# A nanobody against a retrotransposon gag domain

The binder covered a largely helical surface of a retrotransposon gag domain-containing protein from the gambiae species complex, where hydrophobic side chains lay among charged ones. It was a nanobody that made contact mostly through its CDR3 loop. All structures and changes in binding came from computation, and none was measured.

Target sequence: MMSSGTLCELLRKQYSPQVAVFRERTVFYNARQEPGESVTVWYGRLKKLSVDCRFGENLEAILLDKFVTGLRSGMIMDRLCEENEGLTLELALELAVNKECALKSEVAGAGAGLC

Starting nanobody: QVQLVESGGGLVQAGDSLRLSCAASGRTSSLKVMAWFRQAPGKEREFVAAIPLSGGSTYYADSVRGRFTISKDNAKNTVNLRMNSLKSEDTAIYYCAAGRLSLPRVLGIPDLYDYWGQGTQVTVSS

Folding the sequences together gives this model.
Amino acid sequence: MMSSGTLCELLRKQYSPQVAVFRERTVFYNARQEPGESVTVWYGRLKKLSVDCRFGENLEAILLDKFVTGLRSGMIMDRLCEENEGLTLELALELAVNKECALKSEVAGAGAGLC
Amino acid sequence: QVQLVESGGGLVQAGDSLRLSCAASGRTSSLKVMAWFRQAPGKEREFVAAIPLSGGSTYYADSVRGRFTISKDNAKNTVNLRMNSLKSEDTAIYYCAAGRLSLPRVLGIPDLYDYWGQGTQVTVSS
């Protein structure tokens, strides 16, 4: 039934962007903030991981959810979990950065000068 | 989806002024900030200035504060960098960047910008 040309087309479809999309999404959804990774580096990594995920108009909402839920357990995550569903990506990042800076000041004094 | 094109670079002498422009085109409605970065030979790309597109305060690296002014055209989609009192240390490729986050504390972080121009060379001879 199938010619060699048709088989080649089926193989290309099997390795299509749609297949790559779910592989990219798997990496994205499995990611979590690493030990020692600042919240801005964490967010930047999520952006990079999202590039080929084809989230479309849902991208900002998905980035927000993953940013918050993928944070390491601790005071920064606890601070963000105080917010309701009205939390925006920009506010979430602001709150996380401010909390991280406050925690660094408690340990290192002025060591985090770019806070 | 967004394209940024810088213009206005060139060769000038120390003490001179120069004006860079960045034109944004495409789907610009999601953009909240535009910024300038620069990269000198052998160095990392560094923050120069940023302007929130909704208005408000402009932001500058310490090395350019008082000498450089970032502004936006009222017609939007164009951001300018006026560079006064240029020094040989200002020699670099200047890059326009645009992003969706305008938080002051993160404006200097290149990884948080979504779009970049190809750059324009500024050379300051002494």

Numbering ran sequentially along each chain and followed no antibody scheme. Mutations were always in the binder, and each design was built from and compared with the baseline, the best design up to that point.

## CDR3 and the helical face

The first design changed serine 57 to asparagine, leucine 107 to tyrosine and aspartate 111 to asparagine, and predicted affinity fell. Ser57, in CDR2, and Leu107 had made no lasting contact, while Asp111 had formed a backbone hydrogen bond to target Lys47 and a salt bridge with target Lys48. Removing that charge may have mattered, but the new complex could not be modelled reliably.

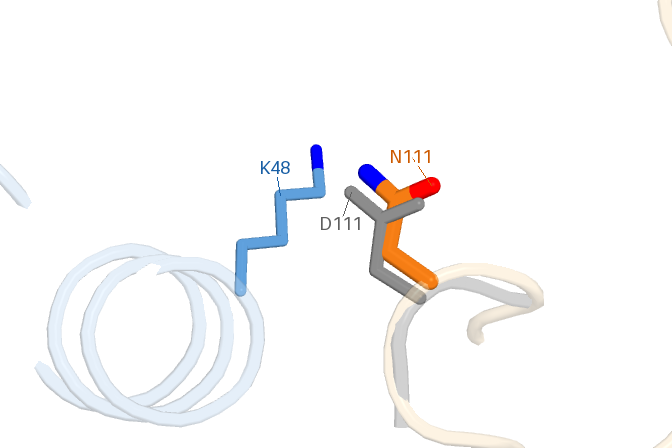
Aspartate 111 to asparagine near target Lys48, with the variant laid onto the earlier pose; in close-ups, old side chains are gray, new ones orange and target residues blue. Throughout, dashed lines are the polar contacts of just the one model drawn; a bond that most other predictions lack is treated as absent in the text.

With leucine 101 to phenylalanine, leucine 103 to phenylalanine and valine 106 to isoleucine, predicted binding was much stronger. Phe101 kept the leucine's contacts with target Tyr43 and Glu90 and added Leu89 and Leu93. Phe103 still lay against target Glu90, Leu93 and Glu94 but also reached Val97, which Ile106 now met more fully than valine had. Binder Asp111 traded its bridge to target Lys48 for contact with Gly44. The larger side chains probably buried more nonpolar surface, and all three entered the baseline.

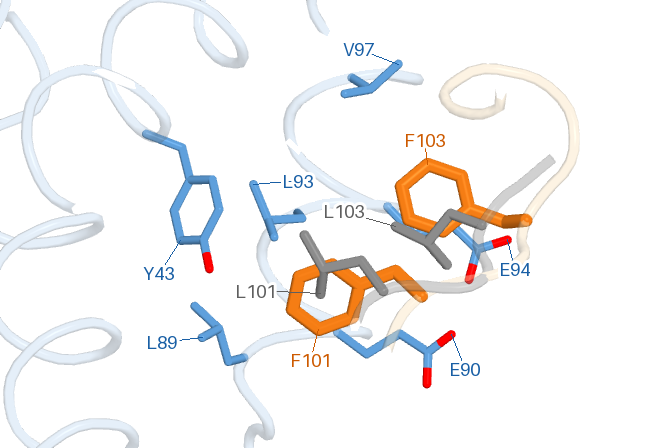
Leucines 101 and 103 to phenylalanine, with target Tyr43, Leu89, Glu90, Leu93, Glu94 and Val97.

Phenylalanine 103 to valine left predicted affinity about the same. Of the ring's target partners, valine retained only Glu94. However, binder Ser102 gained a hydrogen bond to target Glu90 and binder Asp111 returned to target Lys48, which may have compensated. The baseline kept Phe103.

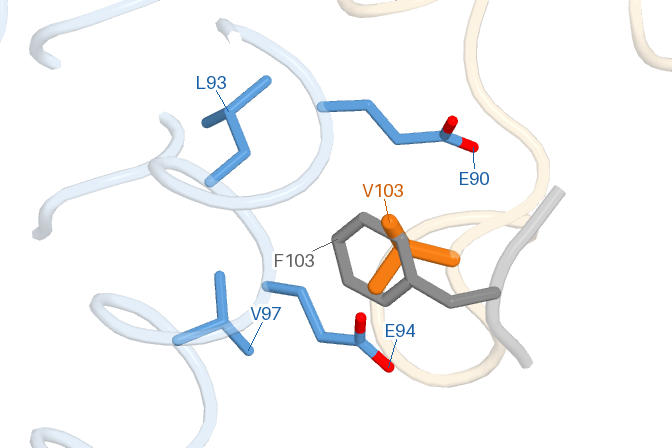
Phenylalanine 103 to valine, with target Glu90, Leu93, Glu94 and Val97.

Returning phenylalanine 101 to leucine weakened predicted binding. The ring had rested against target Tyr43, Leu89, Glu90 and Leu93, whereas leucine only grazed Tyr43. The salt bridge from binder Arg100 to target Glu60 also disappeared. This single reversal suggested that Phe101 had supplied part of the earlier gain.

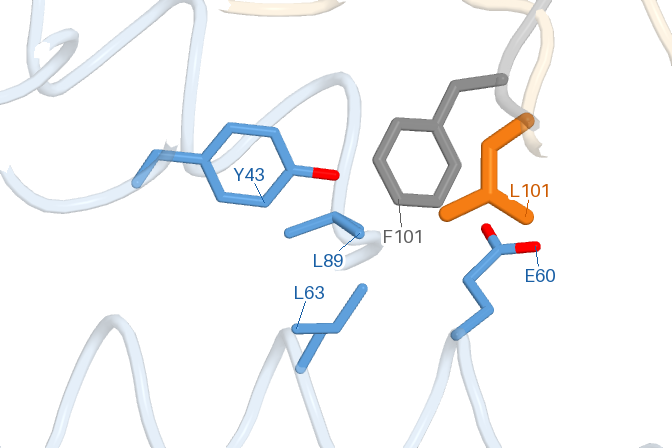
Phenylalanine 101 to leucine near target Tyr43, Glu60, Leu63 and Leu89, with the old binder laid onto the new pose.

## The charged contacts

The modelled interface deteriorated with arginine 100 to methionine and arginine 105 to glutamate. Met100 could not replace the bridge to target Glu60 and merely brushed Glu90. Arg105 had lain along target Val97 and Cys101 and hydrogen-bonded to Asn98; glutamate instead put a negative charge near target Glu94. Both lost attraction and new repulsion were plausible causes.

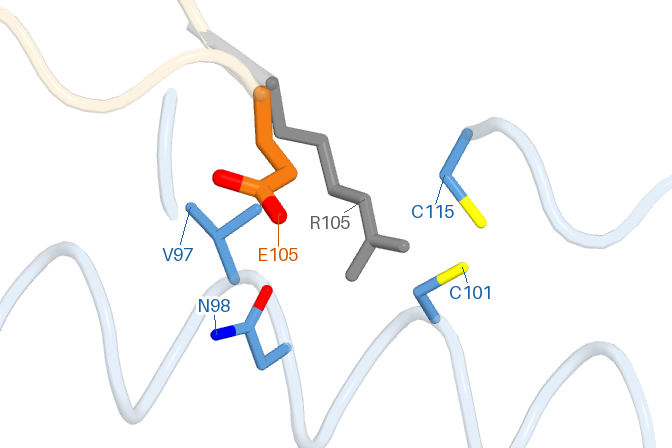
Arginine 105 to glutamate, with target Val97, Asn98, Cys101 and Cys115.

Aspartate 111 to glycine with aspartate 114 to threonine lowered predicted affinity sharply. Asp111 had touched target Gly44 and bonded through its backbone to target Lys47, the salt-bridge partner of binder Asp114. No dependable binding arrangement emerged. The pair removed the negative charge around that lysine, and glycine may also have loosened the loop.

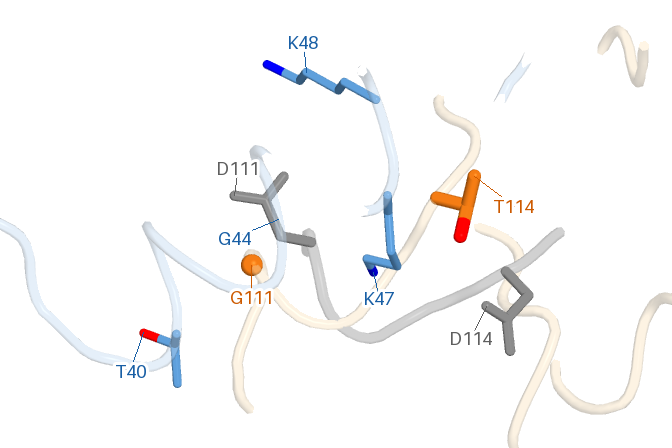
Aspartate 111 to glycine and aspartate 114 to threonine, with target Thr40, Gly44, Lys47 and Lys48.

A design carrying arginine 105 to serine and tyrosine 113 to tryptophan was far inferior by the score. The short serine gave up arginine's contacts with target Val97, Asn98 and Cys101 and only skimmed Glu94. Trp113 hardly reached target Lys47, to which Tyr113 had made a backbone hydrogen bond. Both sites lost contact, so neither could be singled out.

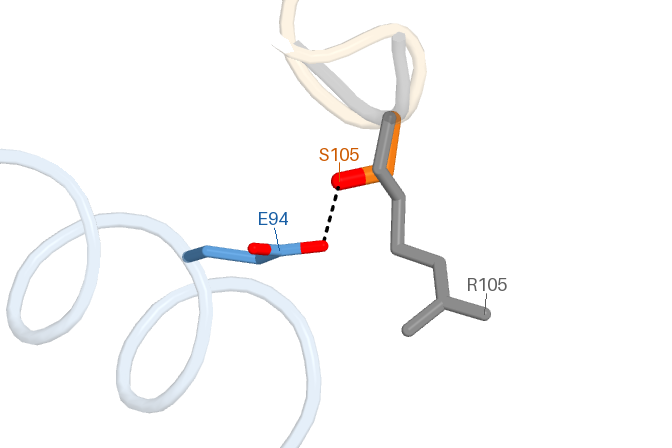
Arginine 105 to serine near target Glu94, with the old binder laid onto the new pose.

When lysine 32 to histidine accompanied arginine 105 to serine, predicted binding was much weaker. In CDR1, Lys32 had formed a salt bridge with target Glu90, while histidine found no stable partner. Ser105 kept the hydrogen bond to target Asn98 but did not cover Val97 or Cys101. Arginine's length may therefore have counted alongside its polar tip, although the histidine complicated that reading.

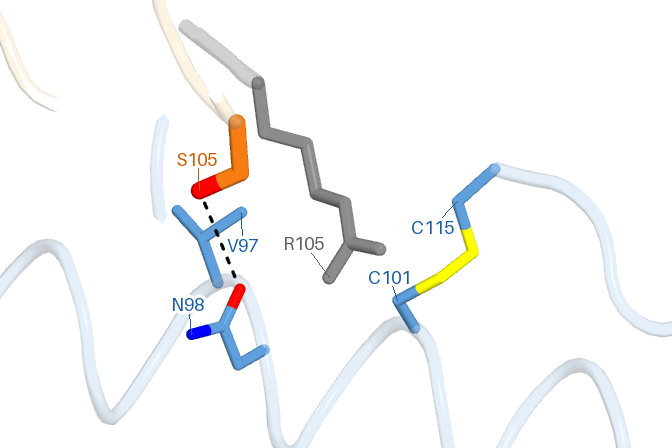
Arginine 105 to serine, with target Val97, Asn98, Cys101 and Cys115.

## Around target Leu93 and Val97

Phenylalanine 101 to serine caused a large decrease in predicted affinity. A small hydroxyl side chain had little to offer the target patch of Tyr43, Leu89, Glu90 and Leu93 that the ring had covered. The variant's placement was uncertain, so lost packing remained an inference.

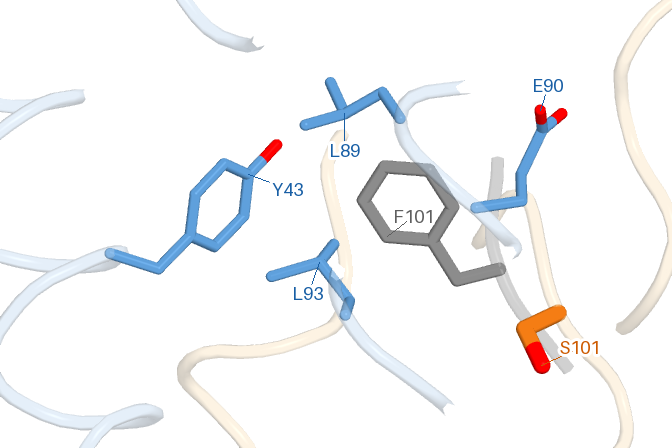
Phenylalanine 101 to serine, with target Tyr43, Leu89, Glu90 and Leu93.

Arginine 105 to tyrosine, isoleucine 106 to threonine and aspartate 114 to glutamine together made the modelled interface deteriorate badly. They replaced both Arg105 and Ile106 beside target Val97 and removed the charge that paired with target Lys47. Without a trustworthy model of the complex, the loss could not be divided among them.

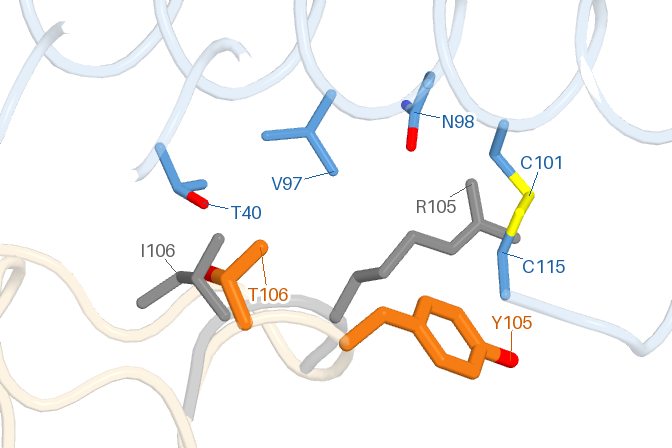
Arginine 105 to tyrosine and isoleucine 106 to threonine near target Thr40, Val97, Asn98, Cys101 and Cys115, with the variant laid onto the earlier pose.

Predicted affinity fell steeply with phenylalanine 101 to asparagine, and the binder could not be placed with confidence. Like serine, the amide was smaller and more polar than the ring, and probably ill suited to target Leu89 and Leu93.

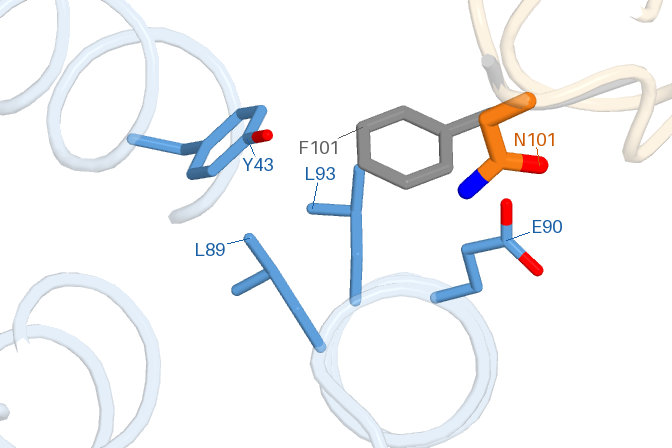
Phenylalanine 101 to asparagine, with target Tyr43, Leu89, Glu90 and Leu93.

Changing phenylalanines 101 and 103 to tyrosine and tyrosine 113 to glutamate gave far weaker predicted binding. The orientation of the complex was doubtful. New hydroxyls may have been awkward to bury near target Leu93, or Glu113 may have disturbed the backbone bond to target Lys47. The design did not show whether tyrosine alone would fail at either ring position.

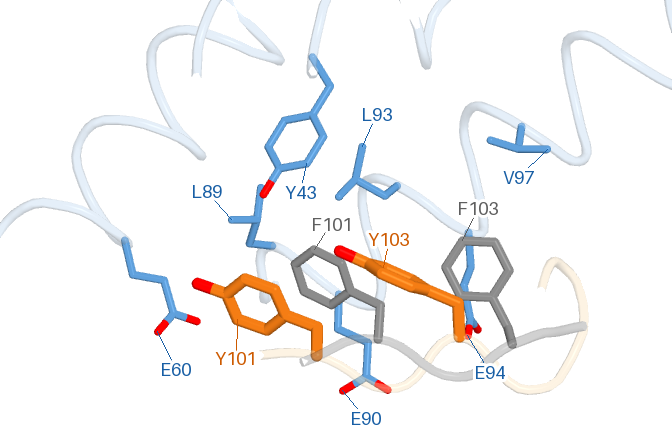
Phenylalanines 101 and 103 to tyrosine, with target Tyr43, Glu60, Leu89, Glu90, Leu93, Glu94 and Val97.

## Beside target Thr40 and Lys47

On its own, tyrosine 113 to tryptophan decreased predicted affinity. The backbone bond to target Lys47 survived, and only binder Asp111's contact with target Gly44 was lost, so the contacts explained little. The drop was smaller than when Ser105 was also present, suggesting that the serine had carried its own cost.

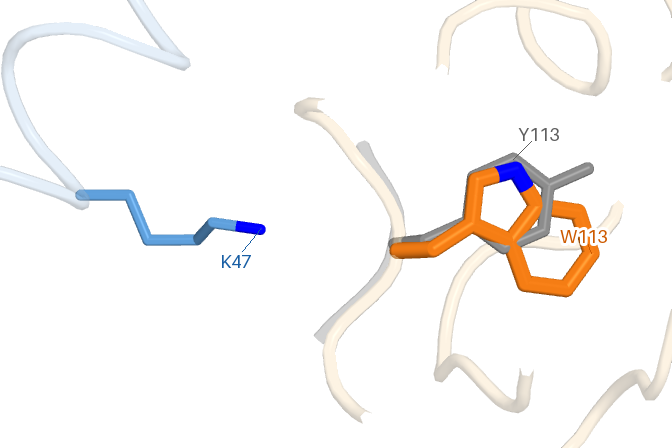
Tyrosine 113 to tryptophan, with target Lys47.

Isoleucine 109 to tyrosine with leucine 112 to methionine improved the modelled interface. Tyr109 stayed against target Thr40, and Met112 kept leucine's target partners Thr40, Tyr43 and Leu93. Binder Asp111 gained contact with target Thr40, while binder Ser102 lost its backbone bond to target Glu90. A broader ring and a more flexible chain may have fitted the same surface better, though the contacts hardly showed it. Both mutations joined the baseline.

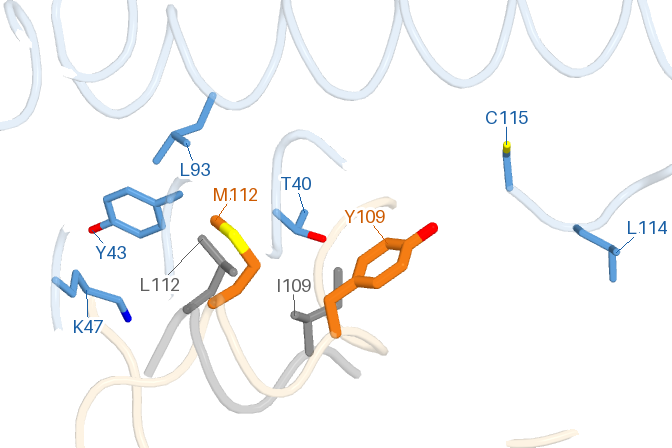
Isoleucine 109 to tyrosine and leucine 112 to methionine, with target Thr40, Tyr43, Lys47, Leu93, Leu114 and Cys115.

After tyrosine 109 to glutamine and aspartates 111 and 114 to tyrosine, predicted affinity was far lower. The binder shifted, and Gln109 lost touch with target Thr40. Tyr111 spread onto target Tyr43, Leu93 and Val97, while Tyr114 leaned on target Lys47 without a salt bridge. Binder Phe103, Ile106 and Met112 lost target Leu93, Val97 and Thr40, respectively. The added bulk seemed to displace existing packing, and new contacts elsewhere did not make up for it.

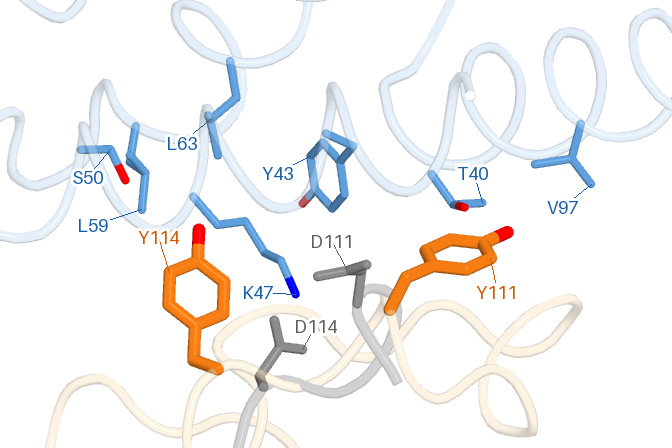
Aspartates 111 and 114 to tyrosine, with target Thr40, Tyr43, Lys47, Ser50, Leu59, Leu63 and Val97.

## CDR3 from position 100 to 108

Serine 57 to asparagine, combined with phenylalanines 101 and 103 to leucine, made predicted binding much weaker. Ser57 had no regular partner, whereas the rings had together covered target Leu89, Glu90, Leu93 and Glu94. The new complex was too uncertain to interpret, but the result agreed with the earlier cost of leucine at 101.

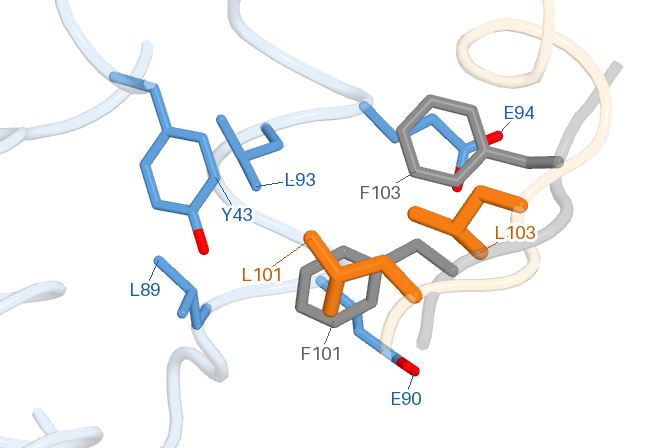
Phenylalanines 101 and 103 to leucine, with target Tyr43, Leu89, Glu90, Leu93 and Glu94.

With phenylalanine 101 to tryptophan, predicted affinity rose. Trp101 preserved the contacts with target Leu89, Glu90 and Leu93 and added a hydrogen bond to target Tyr43. The indole offered a broad nonpolar face together with an NH donor, which probably suited a hydrophobic patch bordered by a tyrosine. This became the baseline.

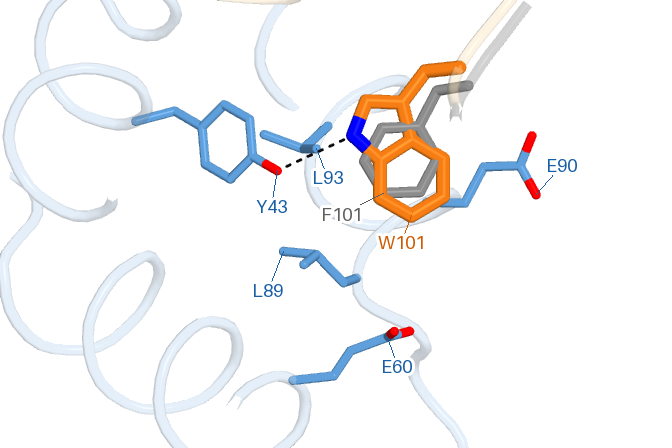
Phenylalanine 101 to tryptophan, with target Tyr43, Glu60, Leu89, Glu90 and Leu93.

Arginine 100 to glycine, isoleucine 106 to proline and glycine 108 to leucine gave a design far inferior by the score, with no reliable placement. Arg100 had paired with target Glu60, Ile106 had rested on target Val97, and Gly108 had lightly touched target Leu114. Besides removing the salt bridge, exchanges involving glycine and proline could have reshaped the loop.

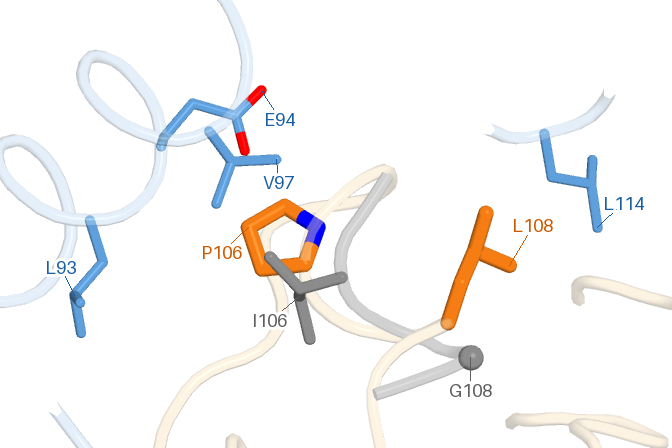
Isoleucine 106 to proline and glycine 108 to leucine, with target Leu93, Glu94, Val97 and Leu114.

## What the predictions favored

The best design carried Trp101, Phe103, Ile106, Tyr109 and Met112. Its interface was modelled with confidence, and its predicted binding was far stronger than at the start.

Final nanobody: QVQLVESGGGLVQAGDSLRLSCAASGRTSSLKVMAWFRQAPGKEREFVAAIPLSGGSTYYADSVRGRFTISKDNAKNTVNLRMNSLKSEDTAIYYCAAGRWSFPRILGYPDMYDYWGQGTQVTVSS

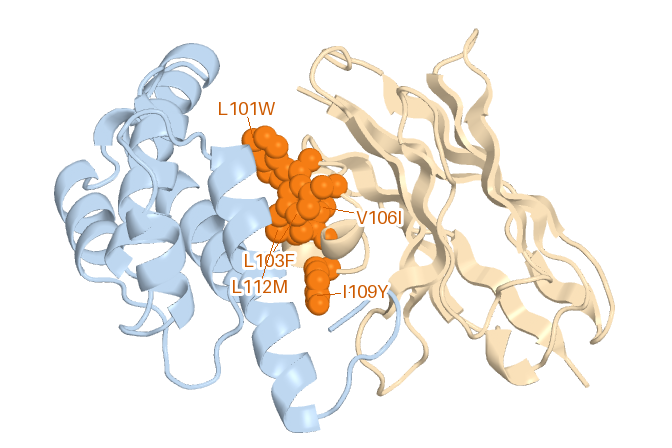
The final complex, with the target pale blue, the binder pale orange and side chains that differ from the start as orange spheres.

The clearest preference was for a large aromatic at binder position 101, covering target Leu89, Glu90 and Leu93, with tryptophan also bonding to Tyr43. Position 103 was more tolerant, accepting phenylalanine or valine. Ile106 beside target Val97, and Tyr109 and Met112 around target Thr40, extended the packing, though they were favored only in combination.

The predictions also favored keeping the surrounding polar contacts, largely on evidence from combined mutations: binder Arg100 with target Glu60, the long Arg105 with target Asn98 and Cys101, and Asp111, Tyr113 and Asp114 around target Lys47. They argued against leucine or small polar residues at 101, tryptophan at 113, a short or acidic side chain at 105, and replacing the aspartates at 111 and 114 with neutral or bulky residues.